# Fitting a nanobody to a FixH family protein

The target is a FixH family protein from Bacillaceae, and the sequence shown may be only one domain of it. Residues in both chains are numbered sequentially as shown.

Target sequence: MKKMNRWIPFLIMTIALTACGDREQHAEHKEKKEVSTEMLEVQLHGPDTLVKSETGHFEAVVIQGDEKVEDAEEVEFEIWLEGAKETSINLEAENEGNGVYSVKHSFEQEGEYIVQSHVTARDMHTMPTKKVIVSNE

Starting nanobody sequence: QVQLVESGGGLVQVGGSLRLSCVVSGSVDGIYKMGWYRQAPGKRREMVADIRSTGRIRYAGSVKGRFTISRDNAKKTSYLQMNNVKPEDTGVYYCRLISAFSYWGQGTQVTVSS

Modelled complex:
């Protein structure tokens, strides 16, 4: 065998080897599909409090089942003053690898803000929120 | 039960105009954005334009200044006005809606003829 086949196309029943109750027919008849149907989970991390003009670092850790999702189609953070969604801005995240997507942002007005990560991956969209309190100093 | 229904595709001459519409049928809560994608034969599907619930709009560089996206939130409808079309705009145009899930329309063919 001169060459191993590629790695991607065997989402179909590759790996778990094969044999029918015997050493021969390992057959993935375990019937475990290789395509996950689990919901996308996003863990949104960042500071709970900041001082005006201080840079906050916010991260979305994107997971499906036990898999760190490193190929999210898009990760965007939406930030607005609580109660005033019309103040909303959008920030595109940097892909840090290992399922981590991040932004940095400085708040120039005091107040209570909502930070929401918008994660599109695996044809799903998940959008957890957290609150950030920005003080004047 | 959510369906996206595109309309307005067809044949258009180079330099002409065409308006695509996408109507959401069914109940969808929490729309984050709506957009238009296209796929030419033998190419990957690419983003053309999108508009977020905040009103923020993005365009692909190849269509900026020629295409305009808009939406009517009350009707859950997105529009793509295509002006000054070029042969490279030929392809299947897909409407996309993103909320808790990502939804796609079935696509509408746009053919730019010289």
């Amino acid at each position: 065998m001169k060459k191993m086949n590629r790695w991607i196309p065997f989402l179909i029943m590759t790996i778990a080897l094969t044999a029918c109750g015997d050493r021969e027919q390992h057959a993935e008849h375990k019937e475990k599909k290789e395509v996950s149907t689990e919901m996308l989970e996003v863990q949104l991390h960042g500071p709970d409090t900041l001082v005006k003009s201080e840079t906050g670092h916010f991260e979305a850790v994107v997971i499906q089942g036990d898999e760190k999702v490193e190929d999210a189609e898009e990760v965007e953070f939406e930030i607005w003053l609580e109660g005033a969604k019309e103040t909303s801005i959008n920030l595109e995240a940097e892909n840090e690898g290992n399922g981590v997507y991040s932004v940095k942002h400085s708040f120039e007005q005091e107040g209570e803000y909502i930070v929401q990560s918008h994660v599109t991956a695996r044809d799903m969209h998940t959008m957890p929120t957290k609150k950030v309190i920005v003080s004047n100093e | 039960q959510v369906q996206l229904v595109e309309s307005g595709g067809g044949l258009v001459q180079v330099g002409g105009s065409l308006r695509l519409s996408c109507v959401v049928s069914g109940s969808v809560d929490g729309i984050y954005k709506m957009g238009w994608y296209r796929q030419a034969p033998g190419k990957r599907r690419e983003m053309v334009a999108d508009i977020r619930s905040t009103g923020r709009i993005r365009y692909a560089g190849s269509v900026k200044g020629r295409f305009t996206i808009s939406r009517d939130n009350a009707k859950k409808t997105s529009y793509l006005q295509m002006n000054n079309v070029k042969p490279e705009d030929t392809g299947v145009y897909y409407c996309r809606l993103i909320s808790a899930f990502s939804y796609w329309g079935q696509g509408t063919q746009v053919t730019v003829s010289s």

Every structure and every effect on binding described here is a model's prediction, and experiments might show something different.

## The first binding loop and its neighbors in the third

Trial 1 put asparagine in place of Tyr32, in the binder's first binding loop (CDR1). In the starting design, Tyr32 hydrogen-bonded to the target's Glu76 and lay against two target histidines, His118 and His125. Regarding the target, the asparagine variant was predicted to be a much worse binder than the best design so far, which remained the starting design. The model could not place Asn32 reliably, so its new contacts are unknown. A likely reason is size: asparagine is polar, but it has no aromatic ring to cover the histidines.

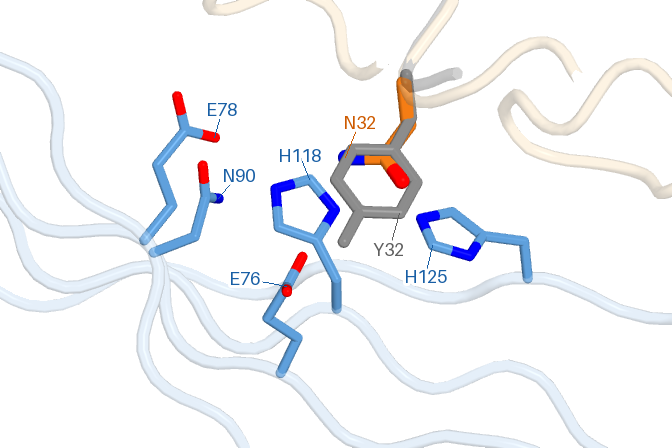
Asparagine in place of Tyr32, laid onto the earlier pose, with the old side chain gray, the new one orange, and target residues including Glu76, His118 and His125 blue. Each close-up shows one of several predicted models, with close polar atoms joined by dashes; a bond that most other predictions lack is treated as absent in the text.

Trial 2 made two replacements at once: asparagine in place of Lys33, in the first loop, and threonine in place of Ser99, in the third (CDR3). Lys33 had formed a salt bridge with the target's Glu74, while Ser99 had only a marginal contact with His125. Scored together, the pair drew a clear verdict: a large predicted loss. The best design so far was kept. Neither new side chain had a dependable position. Losing the positive charge opposite Glu74 may have contributed, since asparagine is neutral, but the two replacements were never separated.

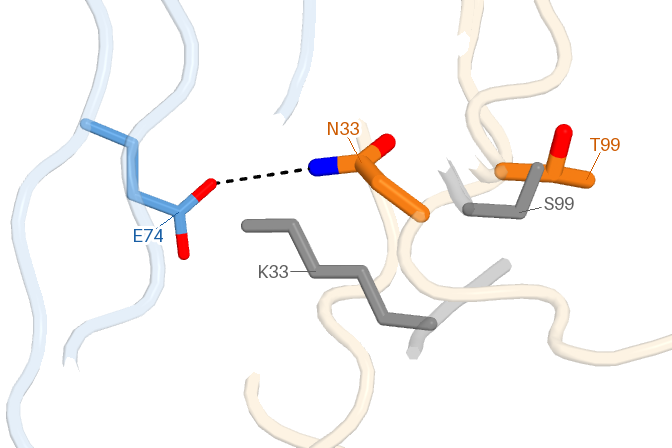
Asparagine in place of Lys33 and threonine in place of Ser99, shown with the target's Glu74.

Trial 3 returned to position 32, this time with histidine in place of Tyr32. The tyrosine still had its hydrogen bond to Glu76 and its packing against His118 and His125. For this replacement, predicted binding to the target was much lower, and the starting design stayed in front. The pose of His32 was too uncertain to read. Histidine is both aromatic and polar, so those two properties alone were apparently not enough; its ring is smaller than tyrosine's and has no hydroxyl group.

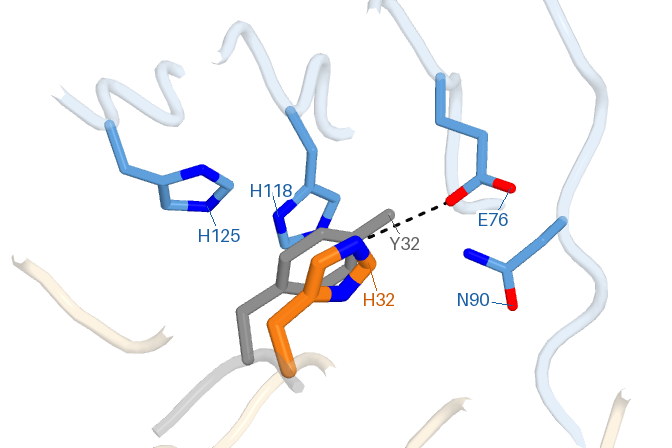
Histidine in place of Tyr32, shown with target residues including Glu76, His118 and His125.

Trial 4 put valine in place of Ile98, in the third loop, where the isoleucine rested against the target's His125. Valine in place of Ile98 on the target: probable impairment, according to the model. The replacement was not carried forward. The modelled position of Val98 was not trustworthy, so the contacts do not settle the cause. Valine is slightly smaller than isoleucine, and a looser fit against His125 is one plausible reading.

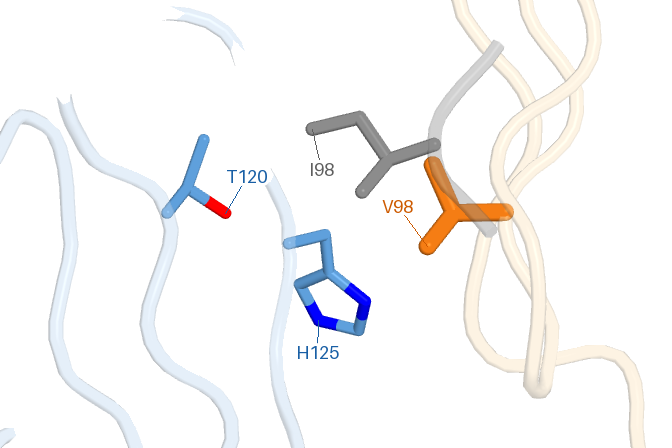
Valine in place of Ile98, shown with the target's Thr120 and His125.

Trial 5 put valine in place of Tyr32, the residue that bonded to Glu76 and covered the two histidines. With valine there, the binder was predicted to hold the target less firmly, and the starting design remained the best so far. Again the new side chain could not be placed with confidence. Valine is greasy but small and cannot hydrogen-bond through its side chain, so it probably gave up both the link to Glu76 and much of the packing.

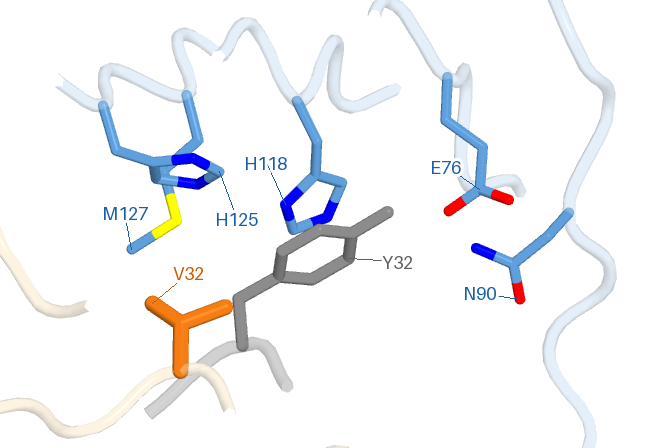
Valine in place of Tyr32, shown with target residues including Glu76, His118 and His125.

## The second binding loop, with stops in the other two

Trial 6 combined asparagine in place of Arg56, in the second loop (CDR2), with valine in place of Ser102, in the third. Arg56 had formed a salt bridge with the target's Glu76 and packed against Asn90. Ser102 had packed against Asp123 and shared a backbone-to-backbone hydrogen bond with it. Regarding the target, the double variant was predicted to be a better binder than the starting design, so it became the best design so far. Asn56 now hydrogen-bonded to Asn90, and Val102 packed against Asp123. Elsewhere, Tyr32 gained a hydrogen bond to Asn90, Lys33 a salt bridge with Glu76, and Arg52 packing against Asn90. These gains may have outweighed the lost Arg56 salt bridge, but nothing shows which replacement mattered more.

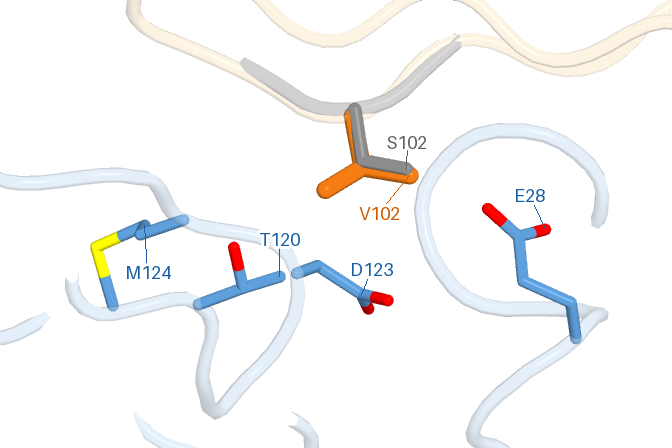
Valine in place of Ser102, with the old binder laid onto the new pose and target residues including Asp123 and Met124.

Trial 7 started from that design and put asparagine in place of Thr54, in the second loop. The threonine had packed against the target's Ser88. Scored against the best design so far, this replacement's verdict was a predicted gain, and it was carried forward. Asn54 hydrogen-bonded to Glu78, Ser88 and Asn90. Arg58 also gained a salt bridge with Glu76, while the recent Tyr32 bond to Asn90 and Lys33 bridge to Glu76 disappeared. The likely reason is that asparagine's longer, polar side chain suits this polar patch.

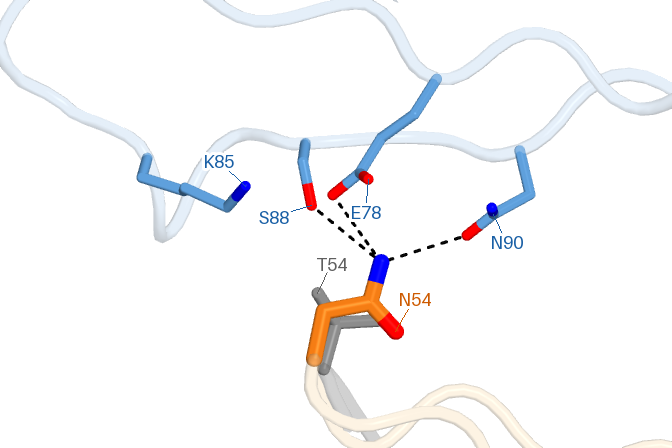
Asparagine in place of Thr54, shown with target residues including Glu78, Ser88 and Asn90.

Trial 8 put glutamate in place of Asp29, a first-loop residue with no lasting contact with the target. For this replacement, predicted binding to the target was steady, about the same as before, and the best design so far was left unchanged. Glu29 made no lasting contact either, although the modelled pose shifted. The two side chains carry the same negative charge and differ only modestly in length, which fits the small effect.

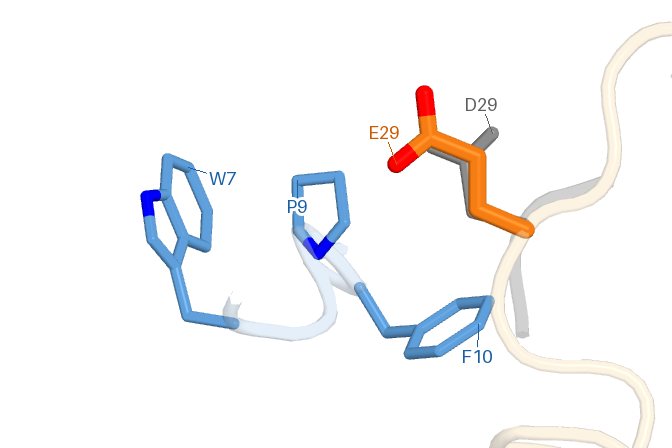
Glutamate in place of Asp29, with the old binder laid onto the new pose and the target's Trp7, Pro9 and Phe10.

Trial 9 paired isoleucine in place of Arg52, in the second loop, with serine in place of Ala100, in the third. Arg52 had a salt bridge with Glu76, and Ala100 shared a backbone-to-backbone hydrogen bond with His125. The pair on the target: probable impairment, as modelled, and the earlier design was kept. Ile52 packed against Asn90, and Ser100 kept the backbone bond. Tyr32 regained its bond to Asn90 and Lys33 its bridge to Glu76, but Asn54 lost Glu78 and Asn56 lost Asn90. An uncharged side chain facing Glu76 is a plausible cause, though the serine cannot be ruled out.

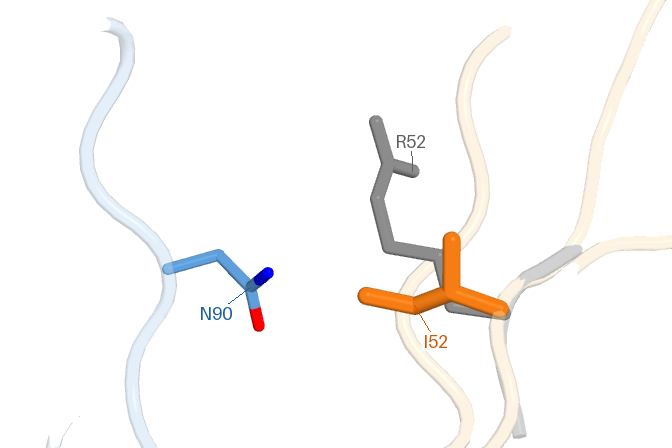
Isoleucine in place of Arg52, with the old binder laid onto the new pose and the target's Asn90.

Trial 10 changed position 52 alone, with threonine in place of Arg52 and its salt bridge to Glu76. With threonine, the binder was predicted to hold the target much less firmly, and the replacement was dropped. Thr52 made only a glancing contact with Asn90. Tyr32 again reached Asn90 and Lys33 again reached Glu76, yet this did not make up the difference. Threonine is short and uncharged, so the missing positive charge is again the simplest explanation.

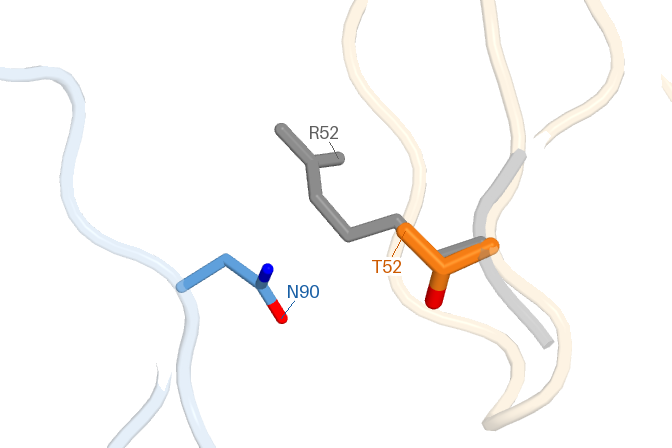
Threonine in place of Arg52, with the old binder laid onto the new pose and the target's Asn90.

## The first and third loops together

Trial 11 put lysine in place of Tyr32, which in the best design so far still bonded to Glu76 and packed against His118 and His125. Regarding the target, the lysine variant was predicted to be a much worse binder, and it was set aside. Lys32 had no reliable pose. Its positive charge might seem suited to Glu76, but lysine has no aromatic ring to lay against the histidines.

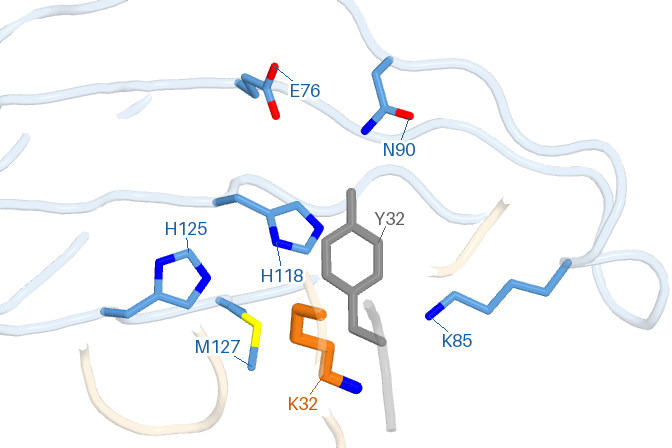
Lysine in place of Tyr32, shown with target residues including Glu76, His118 and His125.

Trial 12 put proline in place of Ala100, the third-loop residue joined to His125 backbone to backbone. Scored alone, this replacement's verdict was a predicted loss, so alanine stayed. Pro100 kept the backbone bond, and Tyr32 gained one to Asn90. However, Phe101 lost its packing against Met124, and Asn54 its bond to Glu78. Proline is rigid, which may have disturbed the neighboring Phe101.

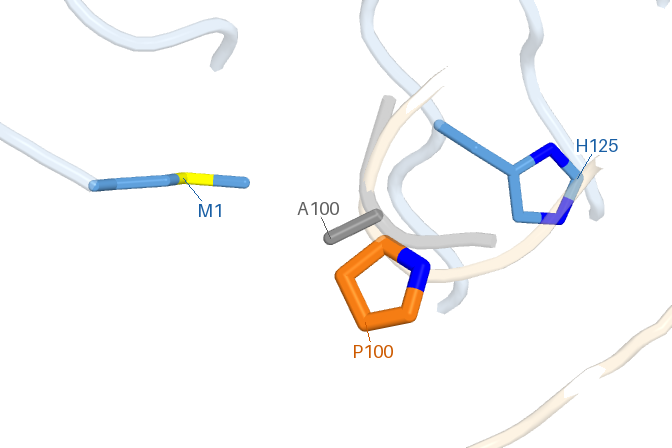
Proline in place of Ala100, shown with the target's Met1 and His125.

Trial 13 combined serine in place of Tyr32 with histidine in place of Val102. Tyr32 had its usual contacts with Glu76, His118 and His125; Val102 packed against Asp123 and shared a backbone-to-backbone hydrogen bond with it. For this pair, predicted binding to the target was far lower, and neither change was kept. Neither new residue could be located confidently. Serine keeps a hydroxyl group but is tiny, so lost packing is likely part of the story; the histidine's share is unknown.

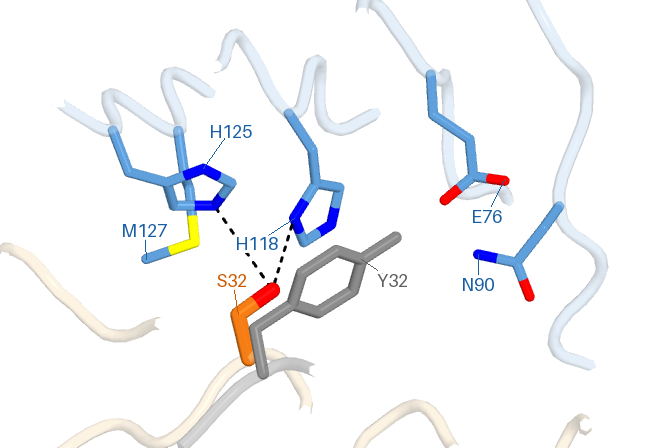
Serine in place of Tyr32, shown with target residues including Glu76, His118 and His125.

Trial 14 put threonine in place of Tyr32, with the same three tyrosine contacts at stake. Threonine in place of Tyr32 on the target: probable impairment, by prediction, and tyrosine was retained. The pose shifted, and Thr32 packed against Met127 instead. Threonine also has a hydroxyl group, but it is probably too small to do the tyrosine's work.

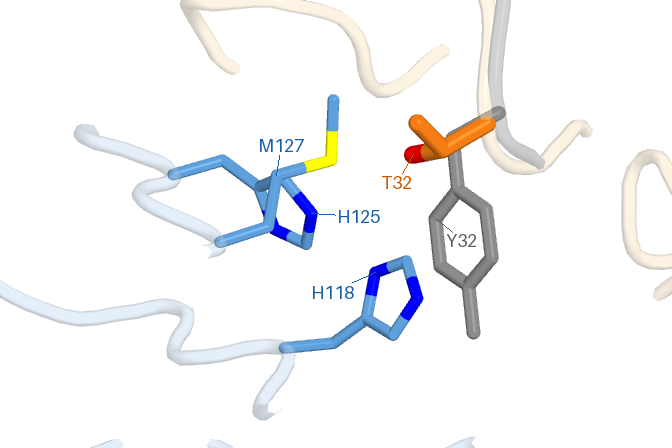
Threonine in place of Tyr32, with the old binder laid onto the new pose and the target's His118, His125 and Met127.

Trial 15 put tyrosine in place of Gly30, a first-loop residue that had no lasting contact with the target. With tyrosine, the binder was predicted to hold the target more firmly, and this became the best design so far. Tyr30 hydrogen-bonded to His125, both to its backbone and to its side chain, and packed against His125 and Met127. Glycine has no side chain to offer, so the new aromatic, polar surface probably accounts for the gain.

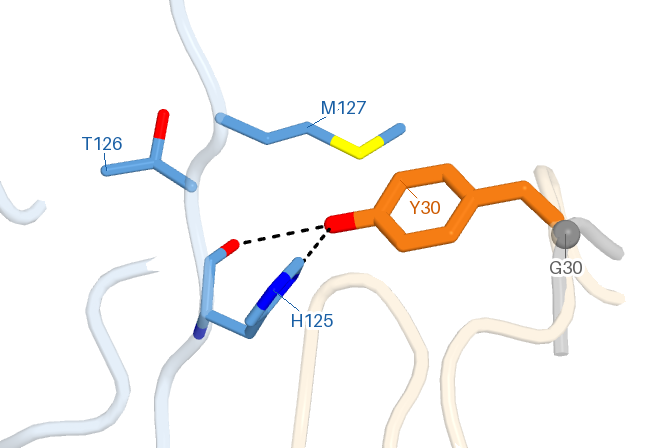
Tyrosine in place of Gly30, shown with the target's His125, Thr126 and Met127.

## The whole interface

The overall best was the design from trial 15, predicted to bind far better than the starting one. It carried Tyr30, Asn54, Asn56 and Val102.

Final nanobody sequence: QVQLVESGGGLVQVGGSLRLSCVVSGSVDYIYKMGWYRQAPGKRREMVADIRSNGNIRYAGSVKGRFTISRDNAKKTSYLQMNNVKPEDTGVYYCRLISAFVYWGQGTQVTVSS

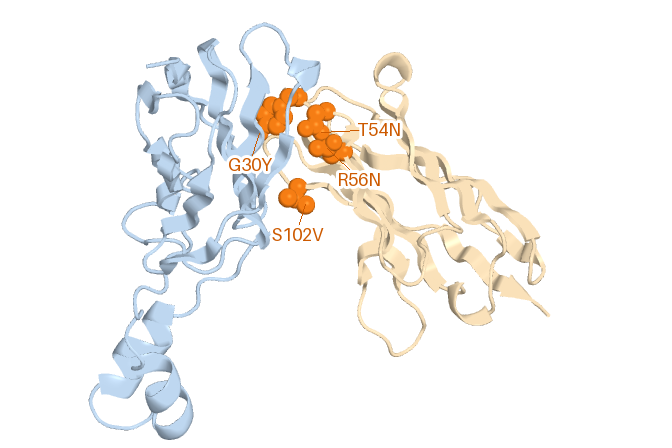
The whole final complex, with the target pale blue, the binder pale orange, and the side chains that differ from the start as orange spheres.

## What this target wants from a binder

The predictions favor a large aromatic side chain with a hydroxyl group at position 32, where it meets Glu76, His118 and His125. All six replacements of Tyr32 lost ground, although serine was tested only alongside another change. Small, charged or merely greasy side chains are best avoided there. Position 30 also favors tyrosine over glycine, against His125 and Met127.

The target's acidic residues, Glu73, Glu74 and Glu76, call for positive charge. Arg52 is the best supported, since threonine alone was costly. Lys33 probably helps too, but it was tested only as part of a pair. Arg58 and Arg96 also form salt bridges here, though neither was varied. Near Ser88 and Asn90, asparagine at position 54 is favored over threonine. Asn56 and Val102 arrived together, so their separate worth remains open.

In the third loop, the predictions favor keeping isoleucine at 98 and avoiding proline at 100.